Interviewer: The target is homogentisate 1,2-dioxygenase from an unclassified Phenylobacterium.

Target sequence: MAAAAWPVLALAAGQALAQQPPPETCTAISDEGLPPALAGWANRSPVTAAADVSGVAAAQLPVGRSIAAKLRPTRDVIFPVLPAQPGGSVSHSGLFELPITEAGDYQISLGGGAWIDVVSGESSIQSSRHGPGPACSSVRKTVTFPLQPGRYVVTITGAGDPELVLMASHAAP

Starting minibinder: NKSLYPITLSAKERKERFPINIIDGKIFVDLRFKKDGKTYSLKQIYEEDEENDTFKLISEKVEEI

Predicted starting complex, target first:
Amino acid sequence: MAAAAWPVLALAAGQALAQQPPPETCTAISDEGLPPALAGWANRSPVTAAADVSGVAAAQLPVGRSIAAKLRPTRDVIFPVLPAQPGGSVSHSGLFELPITEAGDYQISLGGGAWIDVVSGESSIQSSRHGPGPACSSVRKTVTFPLQPGRYVVTITGAGDPELVLMASHAAP
Amino acid sequence: NKSLYPITLSAKERKERFPINIIDGKIFVDLRFKKDGKTYSLKQIYEEDEENDTFKLISEKVEEI
């Protein structure tokens, strides 16, 4: 009875792993068996984050490819909008360009802790869901955004580590 | 005037998701952003309010730069 109620309560947010931290029984981190949306996670291109919108053309986040991002001190970044969650003054942030050619749901996955916003002009796109990455993998967070074709700015706010892996993927229905 | 940057996550949730952003029970915000074609500097200090599971705004300064 209790177990059945648990899975039903998590349907909109995913499995039980999405509503709780992973079990402390992980003896090793492994990226084997990642979902198809994360197939490119291990194939990382180095990208230096932009410090403002004028620089994002050089900081591409193409759908289907993960990047090894080098972030900037948060105080050196000029955000296109006020981020939804503040970064501390001793944190790292950065901007990236996300080109979208087909309407759909897109997930942005991180290998570390940070806040993610997707910006069009001066407006933030509301996320539709979020959760942890696959259990015992190096994917720490995944956030999904419904997007139309266009060029978006992805903002990463408040990372403790100046290096961060991230990937944009077309989310499976 | 209300804060431009309210802390919307609970203190418990912030500690779990963003512990590096909390220093001795405080959050120090120092960032720059665009609004209506202008650039602003935002500086805030928050202090933990354990009774309400939140952070309380202690100071805020917004300046066009």

Designer: All structures and outcomes here are model predictions, untested by experiment.

Interviewer: Could Y5V+R17D+D30Q+L31W tighten the predicted hold? The binder's loop residue Tyr5 covers target Leu82, Pro83, Gln85 and Pro86, and its helical Arg17 lies near target Lys141. In its second strand, Asp30 and Leu31 touch target Ser89 and Pro83.

Designer: No, the predicted hold is far looser. Trp31 reaches more of the target's loop, but the binder shifts and Val5 loses the tyrosine's contacts. Accommodating tryptophan's bulk may be costly.

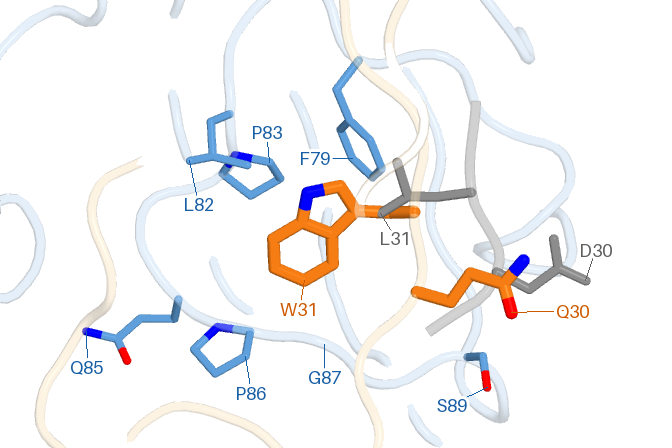
L31W and D30Q near target Phe79, Pro83 and Ser89, with old side chains gray, new ones orange and target residues blue. In every panel, a dashed line is a polar contact in that particular model; only those that persist from model to model count as bonds in the text.

Interviewer: Which way would Y5R+I7M+I20S+F33V move modelled binding? Besides Tyr5, it replaces binder loop residues Ile7 and Ile20, on target Pro86 and Gly160, and strand residue Phe33, on target Leu82.

Designer: Predicted binding stays put. The loop replacements make little contact, while Val33 meets target Phe79, Val81 and Leu82, perhaps compensating.

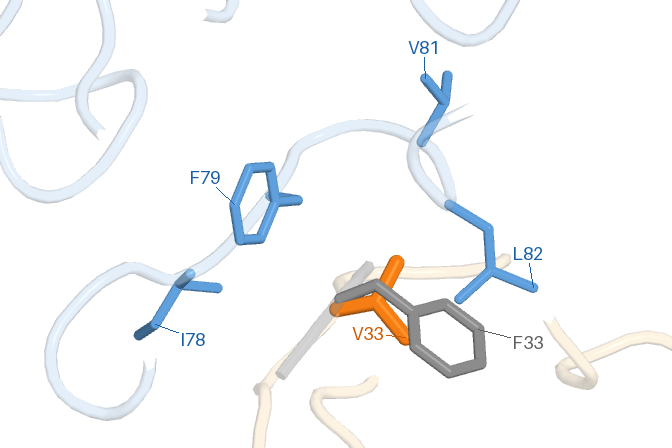
F33V beside target Phe79, Val81 and Leu82.

Interviewer: Tell me if Y5K+R14E+F18Y+I20V is expected to compromise binding. The binder's helical Arg14 hydrogen-bonds to target Gln85 and Pro86, and its loop residue Phe18 rests on target Ala114 and Trp115.

Designer: No, predicted binding is intact, despite a shifted pose. Lys5 loses contact, but Glu14 still bonds to Gln85, Val20 keeps Gly160, and Tyr18 bonds to Ala114's backbone, which may offset the loss.

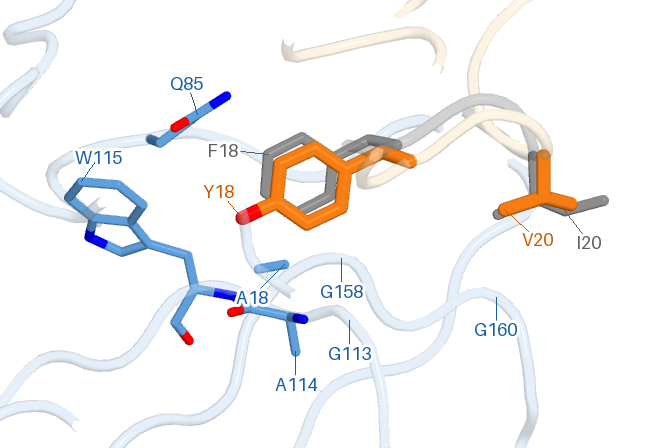
F18Y and I20V near target Ala114, Trp115 and Gly160.

Interviewer: Would I regret ordering L4S+Y5H? Binder Leu4, beside Tyr5 in the loop, only grazes target Leu82.

Designer: Not really; predicted binding is unchanged. Both replacements make only glancing contacts, suggesting Tyr5's extensive packing is dispensable here.

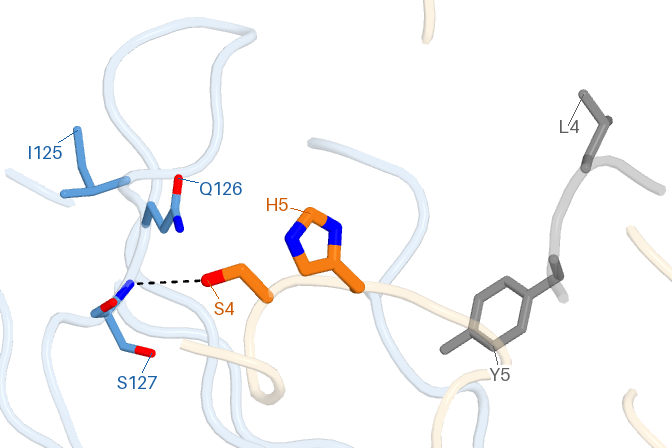
L4S and Y5H near target Ile125, Gln126 and Ser127, with the old binder overlaid on the new pose.

Interviewer: R17I+F28Y+Q44I would impair predicted recognition. True? Binder Arg17 faces a like charge, Phe28 in the second strand pairs backbones with target Ser89, and Gln44 in the third has no lasting contact.

Designer: Not true; predicted recognition improves, and this becomes the working design. Tyr28 keeps the pairing, Ile44 stays clear, and the shifted binder gains backbone bonds from Asp36 and Gly37 to target Glu122. Removing repulsion with Lys141 may help, though the earlier Asp17 variant also removed it and fared badly.

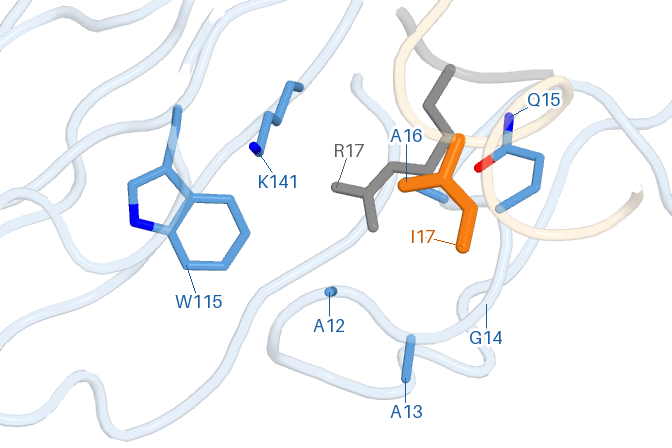
R17I near target Ala16, Trp115 and Lys141.

Interviewer: Is E13D+R14Y+I20G+R32K predicted to bind better or worse than the working design? Binder helix residues Glu13 and Arg14 now only brush the target, and Ile20 is free. Strand residue Arg32 contacts target Arg75, Ile78 and Phe79.

Designer: Better, by prediction, so all four carry forward. The pose shifts, Tyr14 bonds to target Pro86's backbone, and Lys32 keeps the backbone bonds to Arg75 and Phe79. Asp13 and Gly20 offer little contact. Tyrosine may anchor the helix, but its contribution isn't isolated.

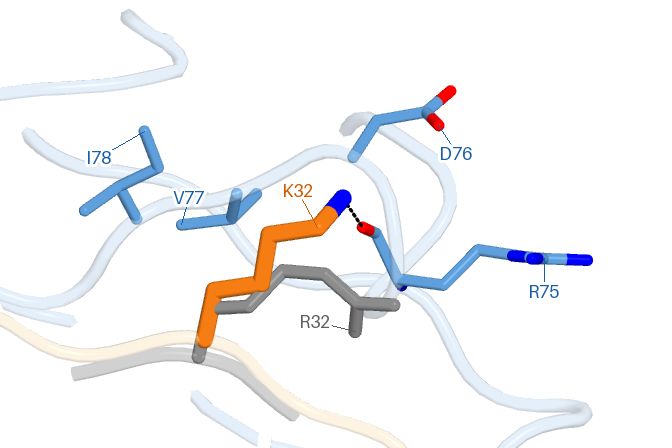
R32K beside target Arg75, Val77 and Ile78.

Interviewer: Could Y28T+F33V+L42W give a tighter predicted hold? Binder Tyr28 bonds to target Ser89, Phe33 rests on target Phe79 and Leu82, and Leu42 in the third strand skims Leu82.

Designer: No, the modelled hold stays similar. Val33 and Trp42 both pack against Leu82. Thr28 preserves the Ser89 bonds, probably because backbone pairing needs no particular side chain.

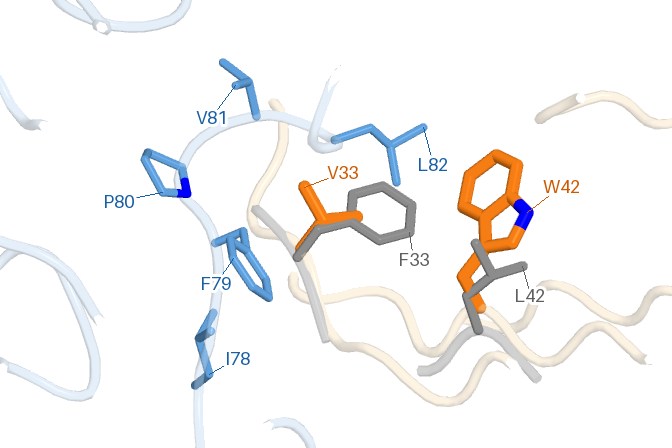
F33V and L42W near target Phe79, Val81 and Leu82.

Interviewer: Where would L4V+F33Y move computed binding? Binder Leu4 currently has no stable contact, while Phe33 lies against target Phe79 and Leu82.

Designer: Upward in the prediction, making this the working design. Val4 and Tyr33 both meet Leu82, plausibly sheltering its hydrophobic side chain. Binder Tyr14 also gains packing on target Pro86 and a bond to Gly88's backbone.

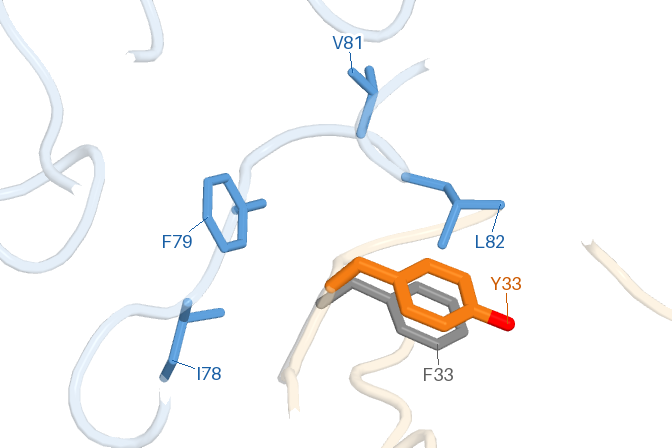
F33Y beside target Phe79, Val81 and Leu82.

Interviewer: Does Y14F+N21S+K32E+L42M compromise modelled binding? Binder Tyr14, loop residue Asn21 and Lys32 bond to the target backbone at Pro86, Gly88, Gly158 and Arg75. Leu42 skims target Leu82.

Designer: Yes, severely, by prediction. Met42 gains packing, but those bonds disappear. Phenylalanine lacks the hydroxyl, serine is shorter, and glutamate cannot donate to a carbonyl, so the combined loss probably matters.

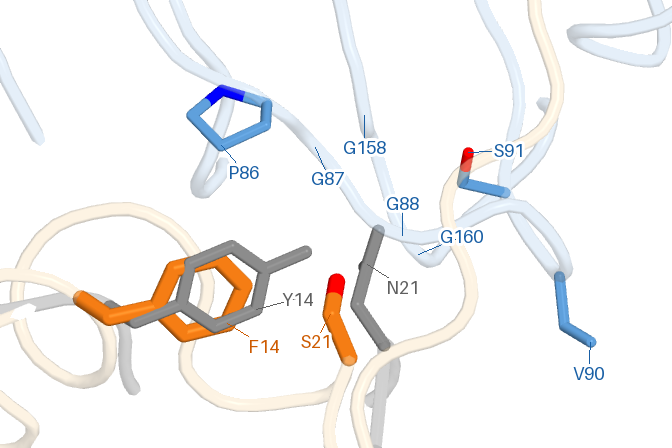
N21S and Y14F near target Pro86, Gly88 and Gly158.

Interviewer: Is Y5F+Y14W+G20H+I27A an order I'd regret? Binder Tyr5 and Tyr14 flank target Pro86, while Gly20 and strand residue Ile27 brush target Val90 and Gly88.

Designer: Probably; predicted binding gets worse. Phe5 and Trp14 still pack, but neither hydrogen-bonds, and His20 and Ala27 lose touch. Rings alone may not satisfy this target loop's exposed backbone.

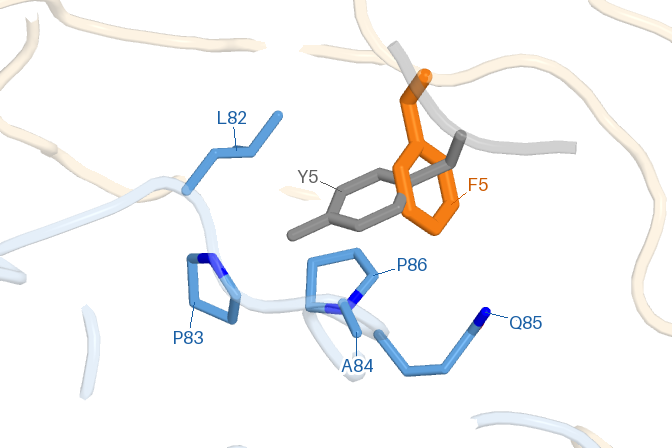
Y5F beside target Pro83, Gln85 and Pro86.

Interviewer: Y5V+K32T+D36E would impair modelled recognition. True? Binder Tyr5 and Lys32 bond to the backbones of target Pro83 and Arg75. Loop residue Asp36 bonds to target Glu122 despite their like charges.

Designer: Not true; predicted recognition stays steady. Those bonds go, but Val5 retains packing on target Pro86, and Thr32 keeps Ile78 packing and Phe79 pairing. Renewed bonds from binder Thr8 to target Gln85 may compensate.

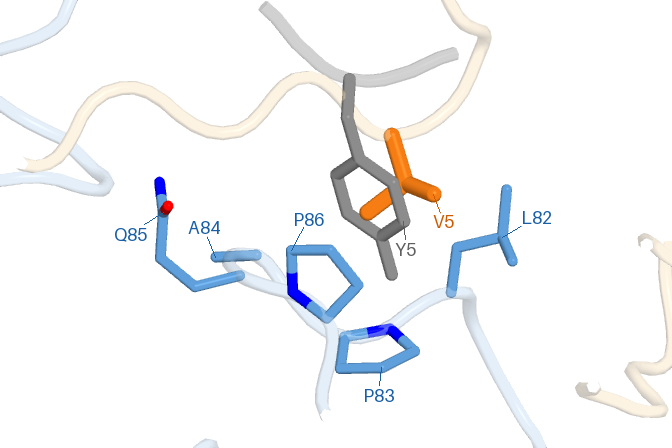
Y5V beside target Leu82, Pro83 and Pro86.

Interviewer: Is Y5Q+I17N+K32P predicted to do better or worse? Alongside Tyr5 and Lys32, it replaces binder Ile17, which now packs against target Gln85 and Trp115 and pairs backbones with Ala114.

Designer: Far worse than the working design, as modelled. Gln5 makes little contact, and Asn17 keeps only the backbone bond. Pro32 retains pairing with target Phe79, but proline may strain the strand while the polar replacements sacrifice packing.

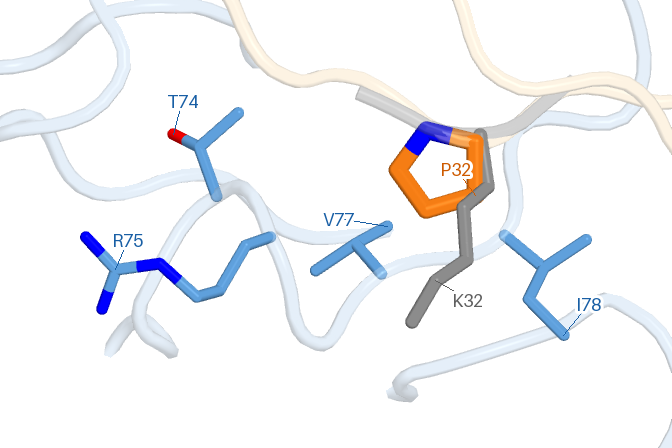
K32P beside target Arg75, Val77 and Ile78.

Interviewer: Could G20L+K32N tighten the modelled hold? Binder Gly20 grazes target Val90, and Lys32 engages target Arg75, Ile78 and Phe79.

Designer: No, a looser hold is predicted. Asn32 keeps all three partners and Leu20 gains target Gly160, so the local contacts don't explain it. Elsewhere, binder Val4, Tyr5 and Tyr14 each lose some packing.

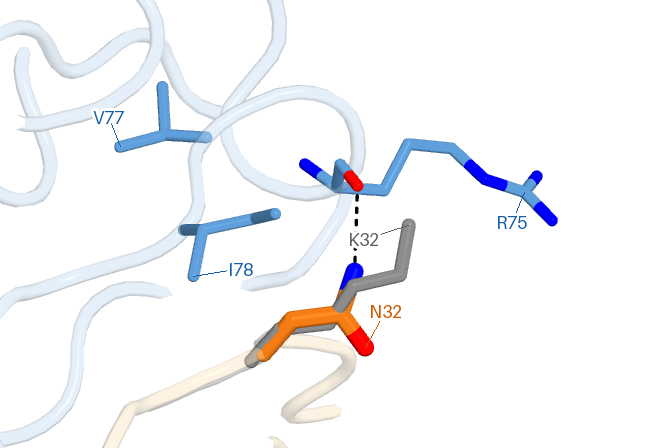
K32N beside target Arg75, Val77 and Ile78.

Interviewer: Which way is V29L+K34T+L42Q expected to move binding? In the binder's strands, Val29 touches target Pro86, Lys34 lies across target Ile78 and Pro80, and Leu42 skims target Leu82.

Designer: Sharply downward, by prediction. Leu29 and Gln42 keep similar contacts, but Thr34 retains only its backbone pairing with target Phe79. Lysine's long hydrocarbon stem may provide cover that threonine cannot.

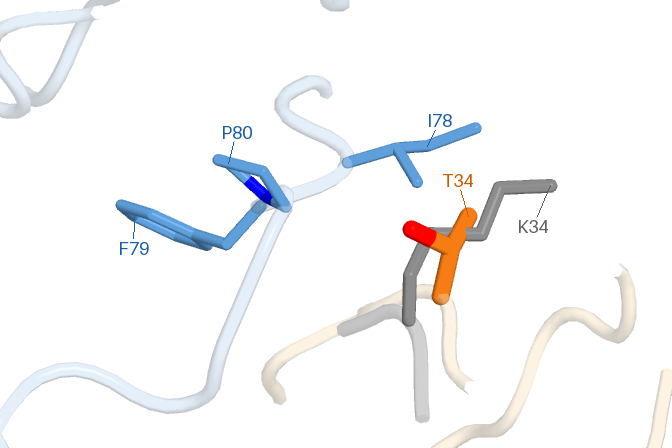
K34T beside target Ile78, Phe79 and Pro80.

Interviewer: Tell me if I17V+F18K compromises computed binding. Binder Ile17 and Phe18 both rest on target Gln85 and Trp115, and Phe18 also reaches Pro86, Gly87 and Gly158.

Designer: Yes, predicted binding suffers. Both replacements lose contact, the binder shifts, and its Tyr14 loses its bonds. A shorter side chain and a charged one probably suit this hydrophobic patch poorly.

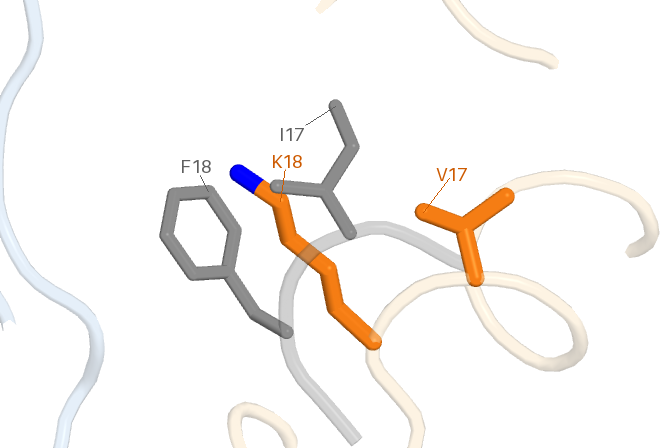
F18K and I17V, with the old binder overlaid on the new pose and no target residue near enough to draw.

Interviewer: Would I regret Y5T+N21E+V29Q+G37Y? Binder Tyr5 and Val29 pack on target Pro86, Asn21 bonds to target Gly88 and Gly158, and loop residue Gly37 bonds to target Glu122.

Designer: Probably; predicted binding gets much worse. Gln29 adds a bond to target Gly87, but Thr5, Glu21 and Tyr37 each lose one. Binder Tyr14 and Phe18 also leave Pro86, suggesting a disturbed fit around that proline.

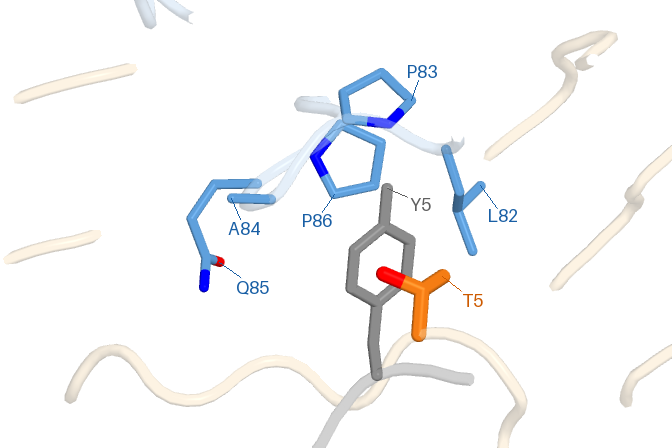
Y5T beside target Leu82, Pro83 and Pro86.

Interviewer: F18L+G20Y is expected to impair recognition. True? Binder Phe18 bridges target Trp115 and the Pro86 loop, while Gly20 brushes target Val90.

Designer: True, predicted recognition is impaired. Leu18 keeps Trp115 but loses that loop, and Tyr20 finds no partner. Bridging may require a ring, or position 20 may dislike bulk.

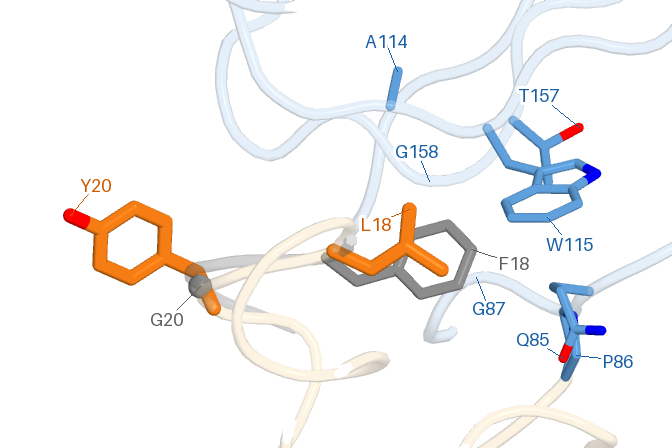
F18L and G20Y near target Pro86, Trp115 and Gly158.

Interviewer: Is Y5M+Y14W+I17F predicted to bind better or worse? Binder Tyr5 bonds to target Pro83, Tyr14 to target Pro86 and Gly88, and Ile17 to target Ala114.

Designer: Worse, in the model. All three replacements pack, but of those bonds only the one to Pro86 survives. Binder Tyr28 also loses its pairing with target Ser89, so larger rings may disrupt the fit.

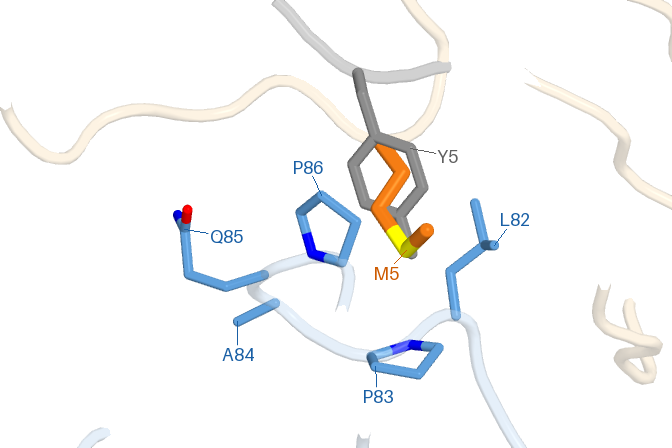
Y5M beside target Pro83, Gln85 and Pro86.

Interviewer: Could I17M+K34Y give a tighter computed hold? Binder Ile17 packs against target Gln85 and Trp115, and Lys34 against target Ile78 and Pro80.

Designer: No, the predicted hold loosens. Met17 trades Gln85 packing for target Ala114, and Tyr34 trades Ile78 for target Glu122. Their backbone bonds persist, suggesting side-chain shape matters too.

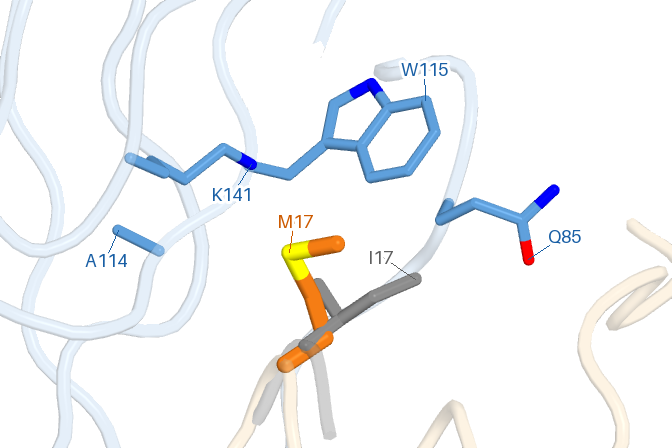
I17M near target Gln85, Ala114 and Trp115.

Interviewer: Which design comes out best, and what does this target want?

Designer: The one carrying L4V+E13D+R14Y+R17I+I20G+F28Y+R32K+F33Y+Q44I. It is predicted to bind far better than the start, with a confidently modelled interface.

Final sequence: NKSVYPITLSAKDYKEIFPGNIIDGKIYVDLKYKKDGKTYSLKIIYEEDEENDTFKLISEKVEEI

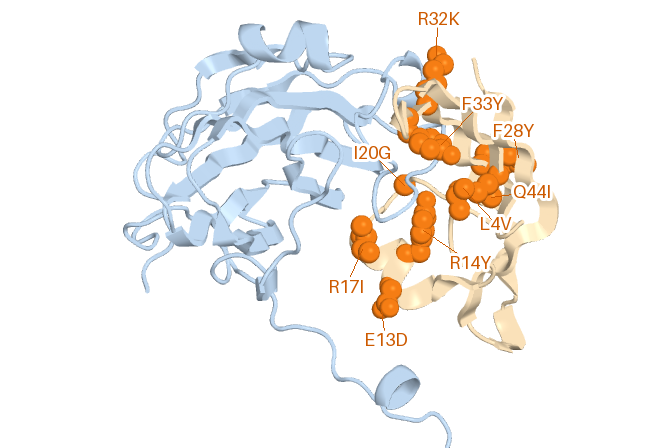
The final complex, with the target pale blue, the binder pale orange and side chains differing from the start as orange spheres.

Designer: The predictions favor a binder that follows the target's long loop from Ile78 to Val90, pairing its second strand with the backbones of Phe79 and Ser89. On the binder, they favor Val4 with Tyr33 around target Leu82, and Lys34 across target Ile78 and Pro80. Binder Ile17 and an aromatic residue at 18 cover target Trp115, Val29 sits on target Pro86, and Tyr14 and Asn21 supply hydrogen bonds to the target backbone.

Binder positions 5, 28 and 33 tolerate some variety. The predictions discourage bulk at 20 and 31, charge at 17 and 18, and proline or glutamate at 32. Since every variant combines substitutions, these preferences remain inferences.